User: The target is the molybdopterin synthase sulfur carrier subunit from Glomeromycetes: MSKEFTVLYFASARDATNVQSEKISLPPQSTSISLENLTILLKRRHEKLAPILENSLYAINMEYVENDDQTILVKEGDEVAVIPPVSGG

The starting binder is a nanobody: QVQLQESGGGLVQAGGSLRLSCAASGNTFGLDLMGWYRQAPGKERELVASIFLMSITNYADSVKGRFTISRDNAKNTVYLQMNSLKPEDTAVYYCAAERSAYITSLELREDTVTYWGQGTQVTVSS

Predicted complex (target, then binder):
């Protein structure tokens, strides 16, 4: 089994990526990826997502990441939600 | 339109060290997953080491503890420090790279590599 975590895309993030979710595999010798590095990866995987991510929140396993802490580590089995701001309407 | 240029290969005695460099030029935006493959005569090409950005590394079991991969993103250059070299490390070493846009695995899988260097010979004498 590969070492995977899942990224979930909501609202405009789902529209920008054209998928609801995707799995990303870590190398066998790695236990985690920082949110900072994950953000770089996601922006470069999904061109239209980049501006949306700048204003989005992350939640890991249903818990919001406080204070935009980019040092938080994402581990095998985690679910990372990308949650753009809601529109007024 | 990415070019990978290896340097640093050569002849060294067993127990010695070499440092390989691979400089990427051209359209290098998003060229985030880089590493080294090697191919010995009569053998299949195999992954030696890979690095995503500057931090997420992977090594073949045969080189763990002896080889270290690193990357200077400002120069788009990846390095392979090879210590405690053995005759079985003798091979042509190829720089390999792929863009984040086209990967879902942070291993540098051979079947996903788009960009290859021309190779540099490393020969370790006993």
């Amino acid at each position: 089994m590969s070492k995977e975590f899942t990224v979930l895309y909501f609202a405009s993030a789902r529209d920008a990526t054209n998928v609801q979710s995707e799995k990303i595999s870590l190398p066998p010798q790695s236990t985690s990826i920082s949110l900072e590095n994950l953000t770089i990866l996601l922006k470069r995987r999904h061109e239209k997502l980049a501006p949306i991510l700048e204003n989005s929140l992350y939640a890991i396993n249903m818990e919001y990441v406080e204070n935009d802490d980019q040092t938080i580590l994402v581990k095998e089995g985690d679910e990372v939600a990308v949650i753009p701001p809601v529109s007024g309407g | 339109q990415v070019q990978l240029q290896e340097s640093g290969g050569g002849l060294v005695q067993a127990g010695g060290s070499l440092r390989l460099s691979c400089a990427a030029s051209g359209n290098t935006f998003g060229l985030d997953l880089m590493g080294w493959y090697r191919q010995a005569p009569g053998k299949e090409r195999e992954l030696v080491a890979s690095i995503f950005l500057m931090s997420i590394t992977n090594y073949a079991d045969s080189v763990k503890g002896r080889f270290t991969i690193s990357r200077d993103n400002a120069k788009n250059t990846v390095y392979l420090q090879m210590n405690s070299l053995k005759p079985e490390d003798t091979a042509v070493y190829y720089c390999a790279a792929e863009r984040s846009a086209y990967i879902t695995s942070l291993e540098l899988r051979e079947d996903t590599v788009t960009y290859w260097g021309q190779g540099t010979q490393v020969t370790v004498s006993s």

Where do they meet?

Advisor: The site spans a target strand (E22 to S25), the following loop (L26 to I33) and a helical face (N37 to R45). The binder's CDR1 reaches the helix, CDR2 meets helix and loop, and CDR3 pairs with the strand. Numbering is sequential along each chain, not an antibody scheme. All structures and changes in binding here are computed, not measured.

User: Binder N58 touches target P27 and hydrogen-bonds to Q29, S100 grazes the helix, and E107 rests against P27 and P28. What does N58T+S100T+E107A do?

Advisor: It is predicted to bind much more weakly than the starting parent sequence. No reliable pose emerges, so losing the N58 hydrogen bond is only one possible cause.

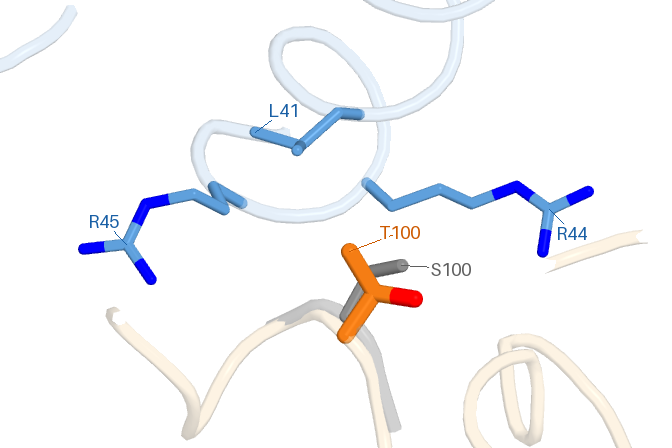
S100T near target L41, R44 and R45, with the old side chain gray, the new one orange and target residues blue. Throughout, dashed lines are the polar contacts of just the one model drawn; some don't hold up in repeat predictions, and the text doesn't count them.

User: What about G30I+I103A+E107A? G30 skims target R44, I103's backbone hydrogen-bonds to R45, and E107 meets P27 and P28.

Advisor: By the score, it is far inferior. Its placement is uncertain, and although both variants so far share E107A, neither isolates it.

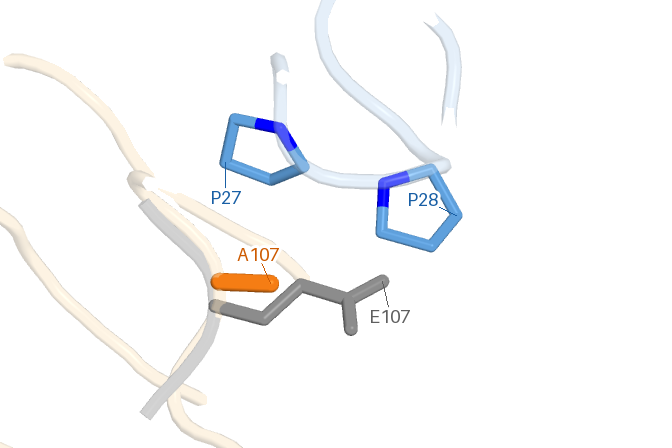
E107A beside target P27 and P28.

User: A101 lightly touches target R44 and R45, while T114 has no steady contact. How does A101R+T114D fare?

Advisor: Predicted binding is much weaker. The contacts hardly change and don't explain it, though an arginine beside two target arginines may be repelled.

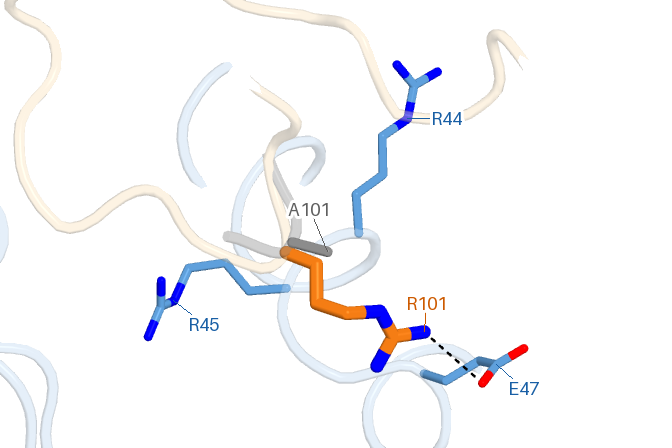
A101R near target R44, R45 and E47.

User: And F29S+S100T, where F29 brushes target R44 and S100 brushes L41, R44 and R45?

Advisor: This variant scores far below the parent sequence. T100 settles against R44, while binder S29 has no steady contact. Removing phenylalanine might unsettle CDR1, but either substitution could be responsible.

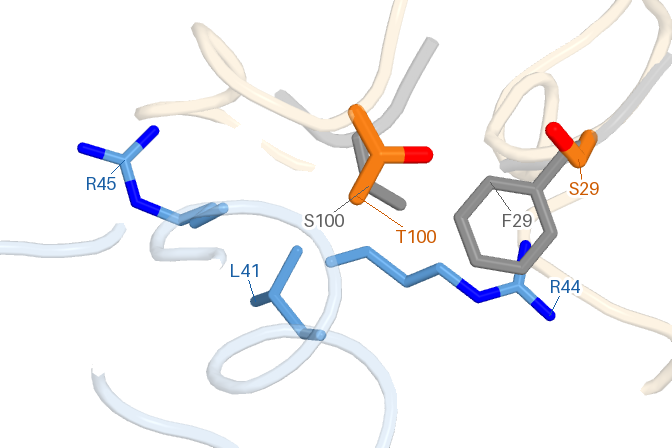
S100T and F29S with target L41, R44 and R45.

User: Does F29S+N58T+S100T differ? It also replaces the asparagine contacting target P27 and Q29.

Advisor: It too is predicted to bind much more weakly than the parent sequence. T100 lies against L41 and R44, but T58 only skims the loop, without the hydrogen bond. Extra helix contact apparently cannot offset the other changes.

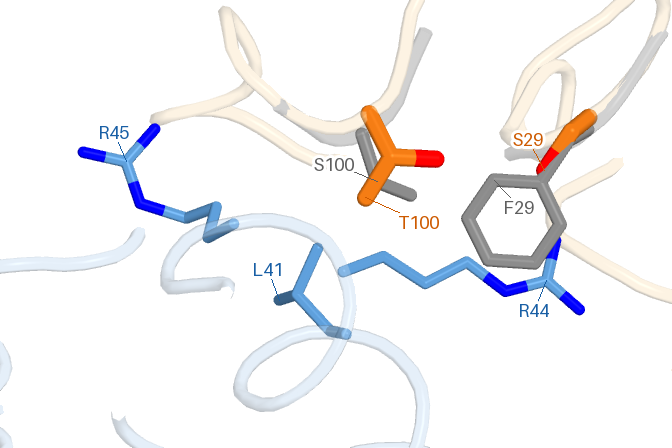
S100T and F29S near target L41, R44 and R45.

User: In CDR3, Y102 grazes target R45, S105 grazes S25, and E107 lies against P27 and P28. What of Y102D+S105Y+E107G?

Advisor: It is predicted to bind more tightly and becomes the parent sequence. Y105 covers target S25, L26 and P27, while G107 only brushes P27 and D102 remains at the edge of R45. Binder T57 gains a backbone hydrogen bond to target S30, S100 meets R44, and L106 trades P27 for I24. The aromatic ring plausibly buries strand and proline surface, and aspartate may suit the positive helix, but their shares cannot be separated.

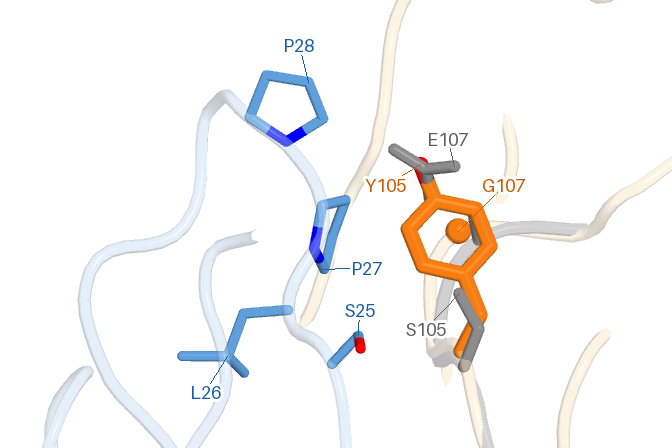
S105Y and E107G with target S25, L26, P27 and P28.

User: Now S100 contacts target R44, A101 skims R44 and R45, and I103's backbone bonds to R45. How is S100T+A101P+I103A?

Advisor: Far inferior by the score. P101 takes over the backbone bond to R45, while T100 and A103 make only glancing contacts. Proline's rigidity or the lost isoleucine bulk may reshape CDR3.

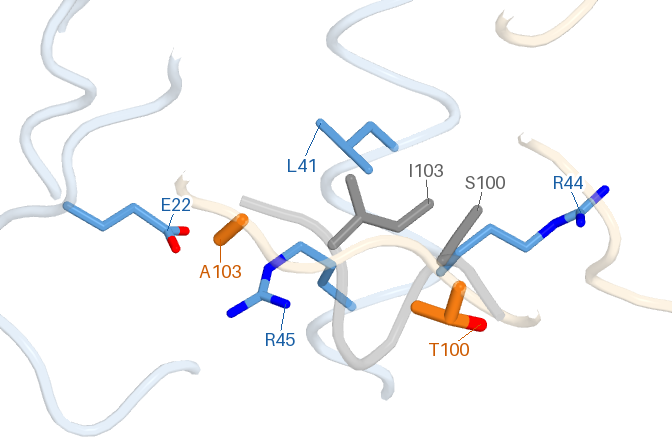
I103A and S100T near target E22, L41, R44 and R45.

User: What happens with D102N+Y105L+G107E? Y105 covers target S25 to P27, D102 grazes R45, and G107 grazes P27.

Advisor: The prediction is much weaker binding, with no dependable pose. A negative charge, a flat ring and a flexible glycine go together, and any could matter.

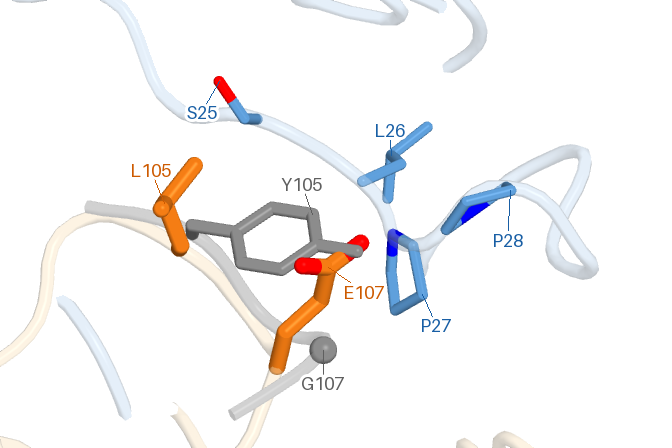
Y105L and G107E with target S25, L26, P27 and P28.

User: In CDR2, I56 touches target P27 and I33, and N58 now touches just P27. What does I56L+N58L give?

Advisor: This variant is superior by the score and is carried forward as the parent sequence. L56 adds target S30 to its contacts, and L58 spans P27, P28 and Q29, although T57 loses its bond to S30. The leucines probably fit this proline-rich, partly nonpolar loop more fully.

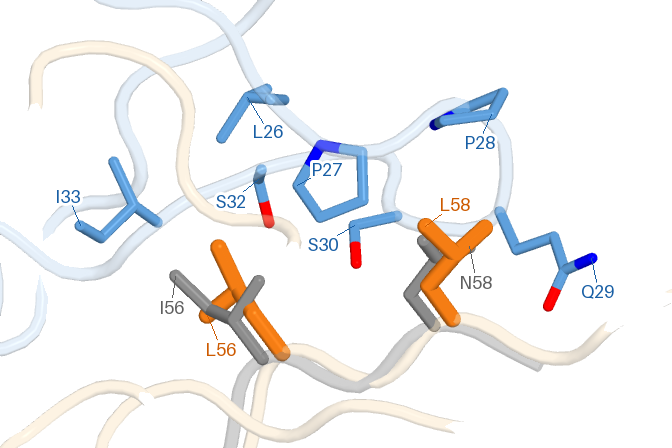
I56L and N58L along target L26 to S30, S32 and I33.

User: And L31V+L56W? L31 has no steady contact, and L56 sits against target P27, S30 and I33.

Advisor: Binding is predicted to be much weaker, and the pose is unresolved. Tryptophan may be too large here, or valine may disturb CDR1.

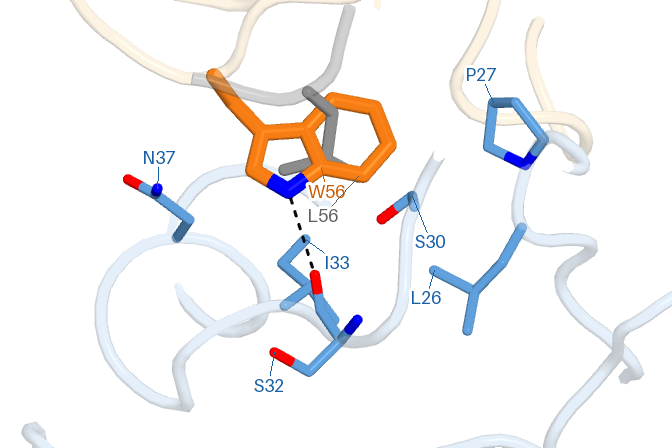
L56W among target L26, P27, S30, S32, I33 and N37.

User: S55 hydrogen-bonds to target N37, T57 skims the loop, and Y105 covers S25 to P27. How does S55N+T57G+Y105S do?

Advisor: It falls far below the parent sequence by the score. No trustworthy pose results, but altering a hydrogen-bond partner and removing the ring could weaken two separate contacts.

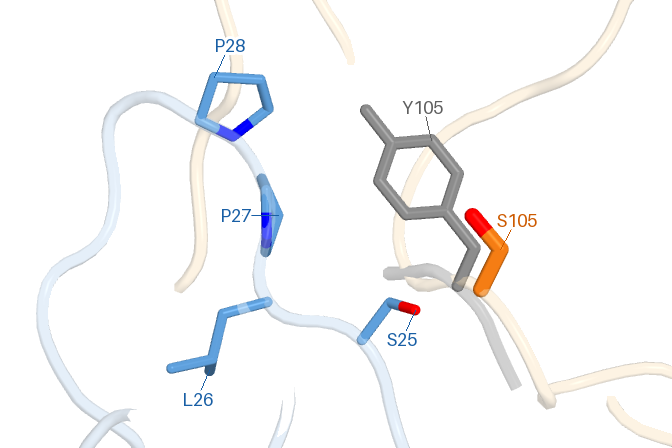
Y105S beside target S25, L26, P27 and P28.

User: What about T57N+I103F? T57 brushes target P27, Q29 and S30, and I103's backbone bonds to R45.

Advisor: Much weaker binding is expected. Without a settled pose, crowding of the helix by phenylalanine is only a guess.

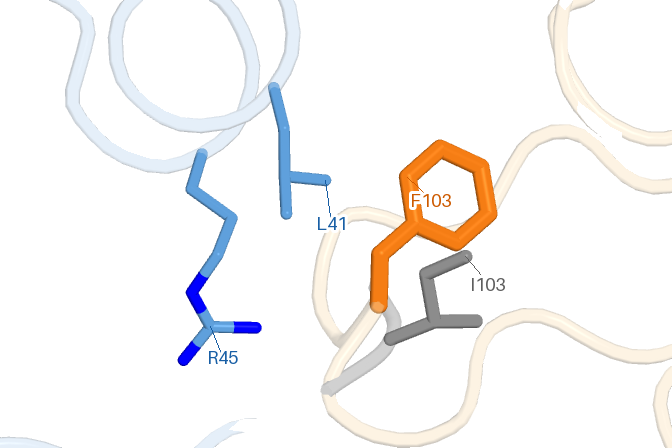
I103F near target L41 and R45.

User: L56I+L58N+Y105S restores three starting residues where the parent sequence contacts target S25 to S30 and I33. What follows?

Advisor: The variant is far inferior by the score. I56 loses target S30, N58 keeps only P27, and S105 merely grazes S25. Contact with L41 passes from binder L106 to I103. Thinner coverage around P27 is the likely cost.

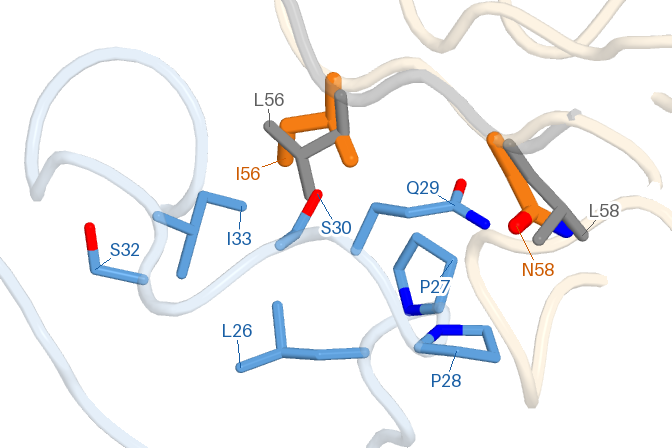
L56I and L58N along target L26 to S30, S32 and I33.

User: G30 skims target R44, D32 forms a salt bridge with it, and Y105 covers S25 to P27. How about G30F+D32P+Y105W?

Advisor: It is predicted to bind much more weakly, with no clear pose. Proline cannot form the salt bridge, so this says little about tryptophan at 105.

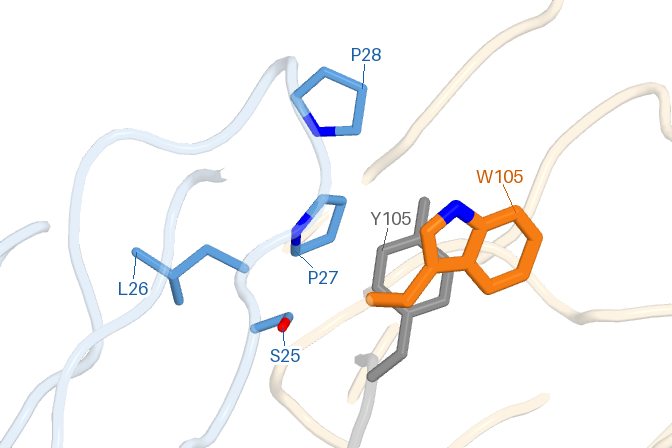
Y105W near target S25, L26, P27 and P28, with the variant laid onto the parent sequence's pose.

User: And L58N+R99A+G107E? L58 spans target P27 to Q29, R99 has no steady contact, and G107 brushes P27.

Advisor: By the score it is greatly inferior, and its position is uncertain. Two reversions flank P27 and may loosen the fit there, though R99 could also support CDR3's shape.

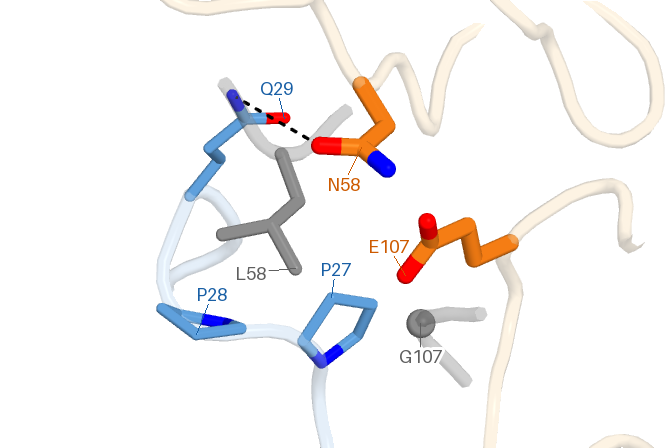
L58N and G107E with target P27, P28 and Q29.

User: What does D32P+Y105S do, given D32's salt bridge to target R44 and Y105's contact with S25 to P27?

Advisor: Predicted binding drops sharply, and no pose is convincing. Losing both the charge and the ring likely weakens the hold on helix and strand together.

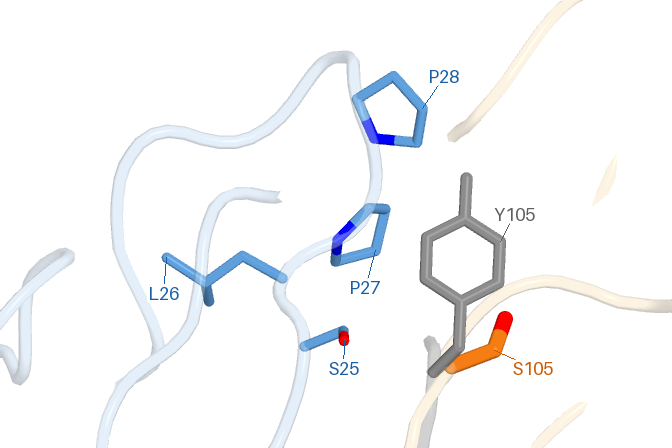
Y105S with target S25, L26, P27 and P28.

User: D32 pairs with target R44, and L53 rests against N37 and I40. How does D32E+L53I compare?

Advisor: It is far inferior by the score. E32 keeps the salt bridge and I53 keeps both neighbors, so the contacts offer no explanation. Side-chain length or branching may matter.

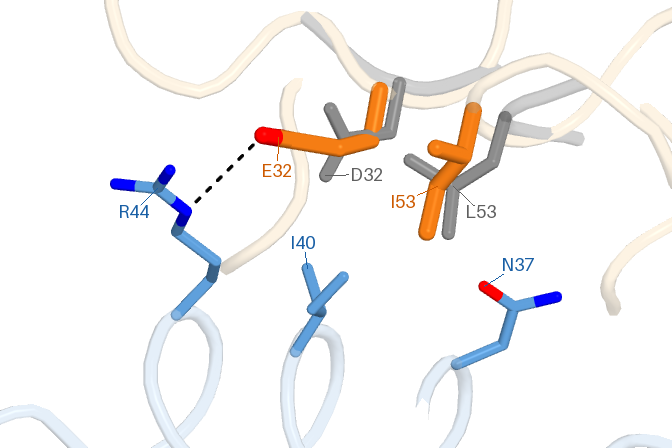
L53I and D32E with target N37, I40 and R44.

User: What about L53T+S100L+T104W? L53 meets target N37 and I40, S100 meets R44, and T104 touches I24 and pairs backbones with S25.

Advisor: The variant is predicted to bind much more weakly and has no reliable pose. Tryptophan might disrupt the strand pairing, while threonine offers I40 less nonpolar surface.

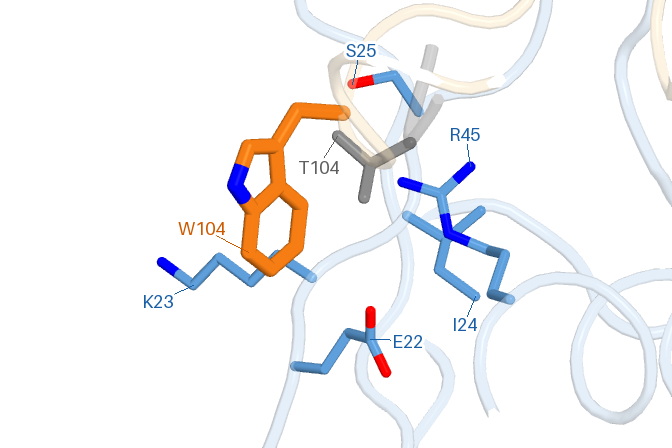
T104W near target E22 to S25 and R45.

User: Which design is best overall, and what does this target want?

Advisor: The best carries I56L+N58L+Y102D+S105Y+E107G. It is superior to the start by the score, with a confidently predicted interface: QVQLQESGGGLVQAGGSLRLSCAASGNTFGLDLMGWYRQAPGKERELVASIFLMSLTLYADSVKGRFTISRDNAKNTVYLQMNSLKPEDTAVYYCAAERSADITYLGLREDTVTYWGQGTQVTVSS

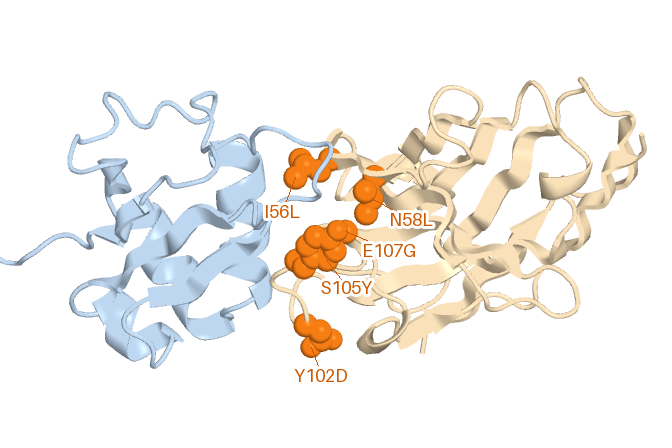
The final complex, with the target pale blue, the binder pale orange and side chains that differ from the start as orange spheres.

The predictions favor surrounding target P27 with binder L56, L58 and aromatic Y105, with glycine nearby at 107. Binder T104 and L106 pair backbones with target S25 and touch I24, while Y59's backbone and K64 meet Q29.

On the helix, they favor keeping aspartate at binder 32 and small S100 against target R44, nonpolar F52, L53 and L106 against I40 and L41, S55 bonding to N37, and I103's backbone bonding to R45. Aspartate at 102 fits these positive surroundings.

They disfavor variants that shrink 105, put polar residues at 58, replace D32, add positive charge at 101 or place large rings at 56, 103 or 104. Every substitution comes with others, so these preferences are inferences from combinations.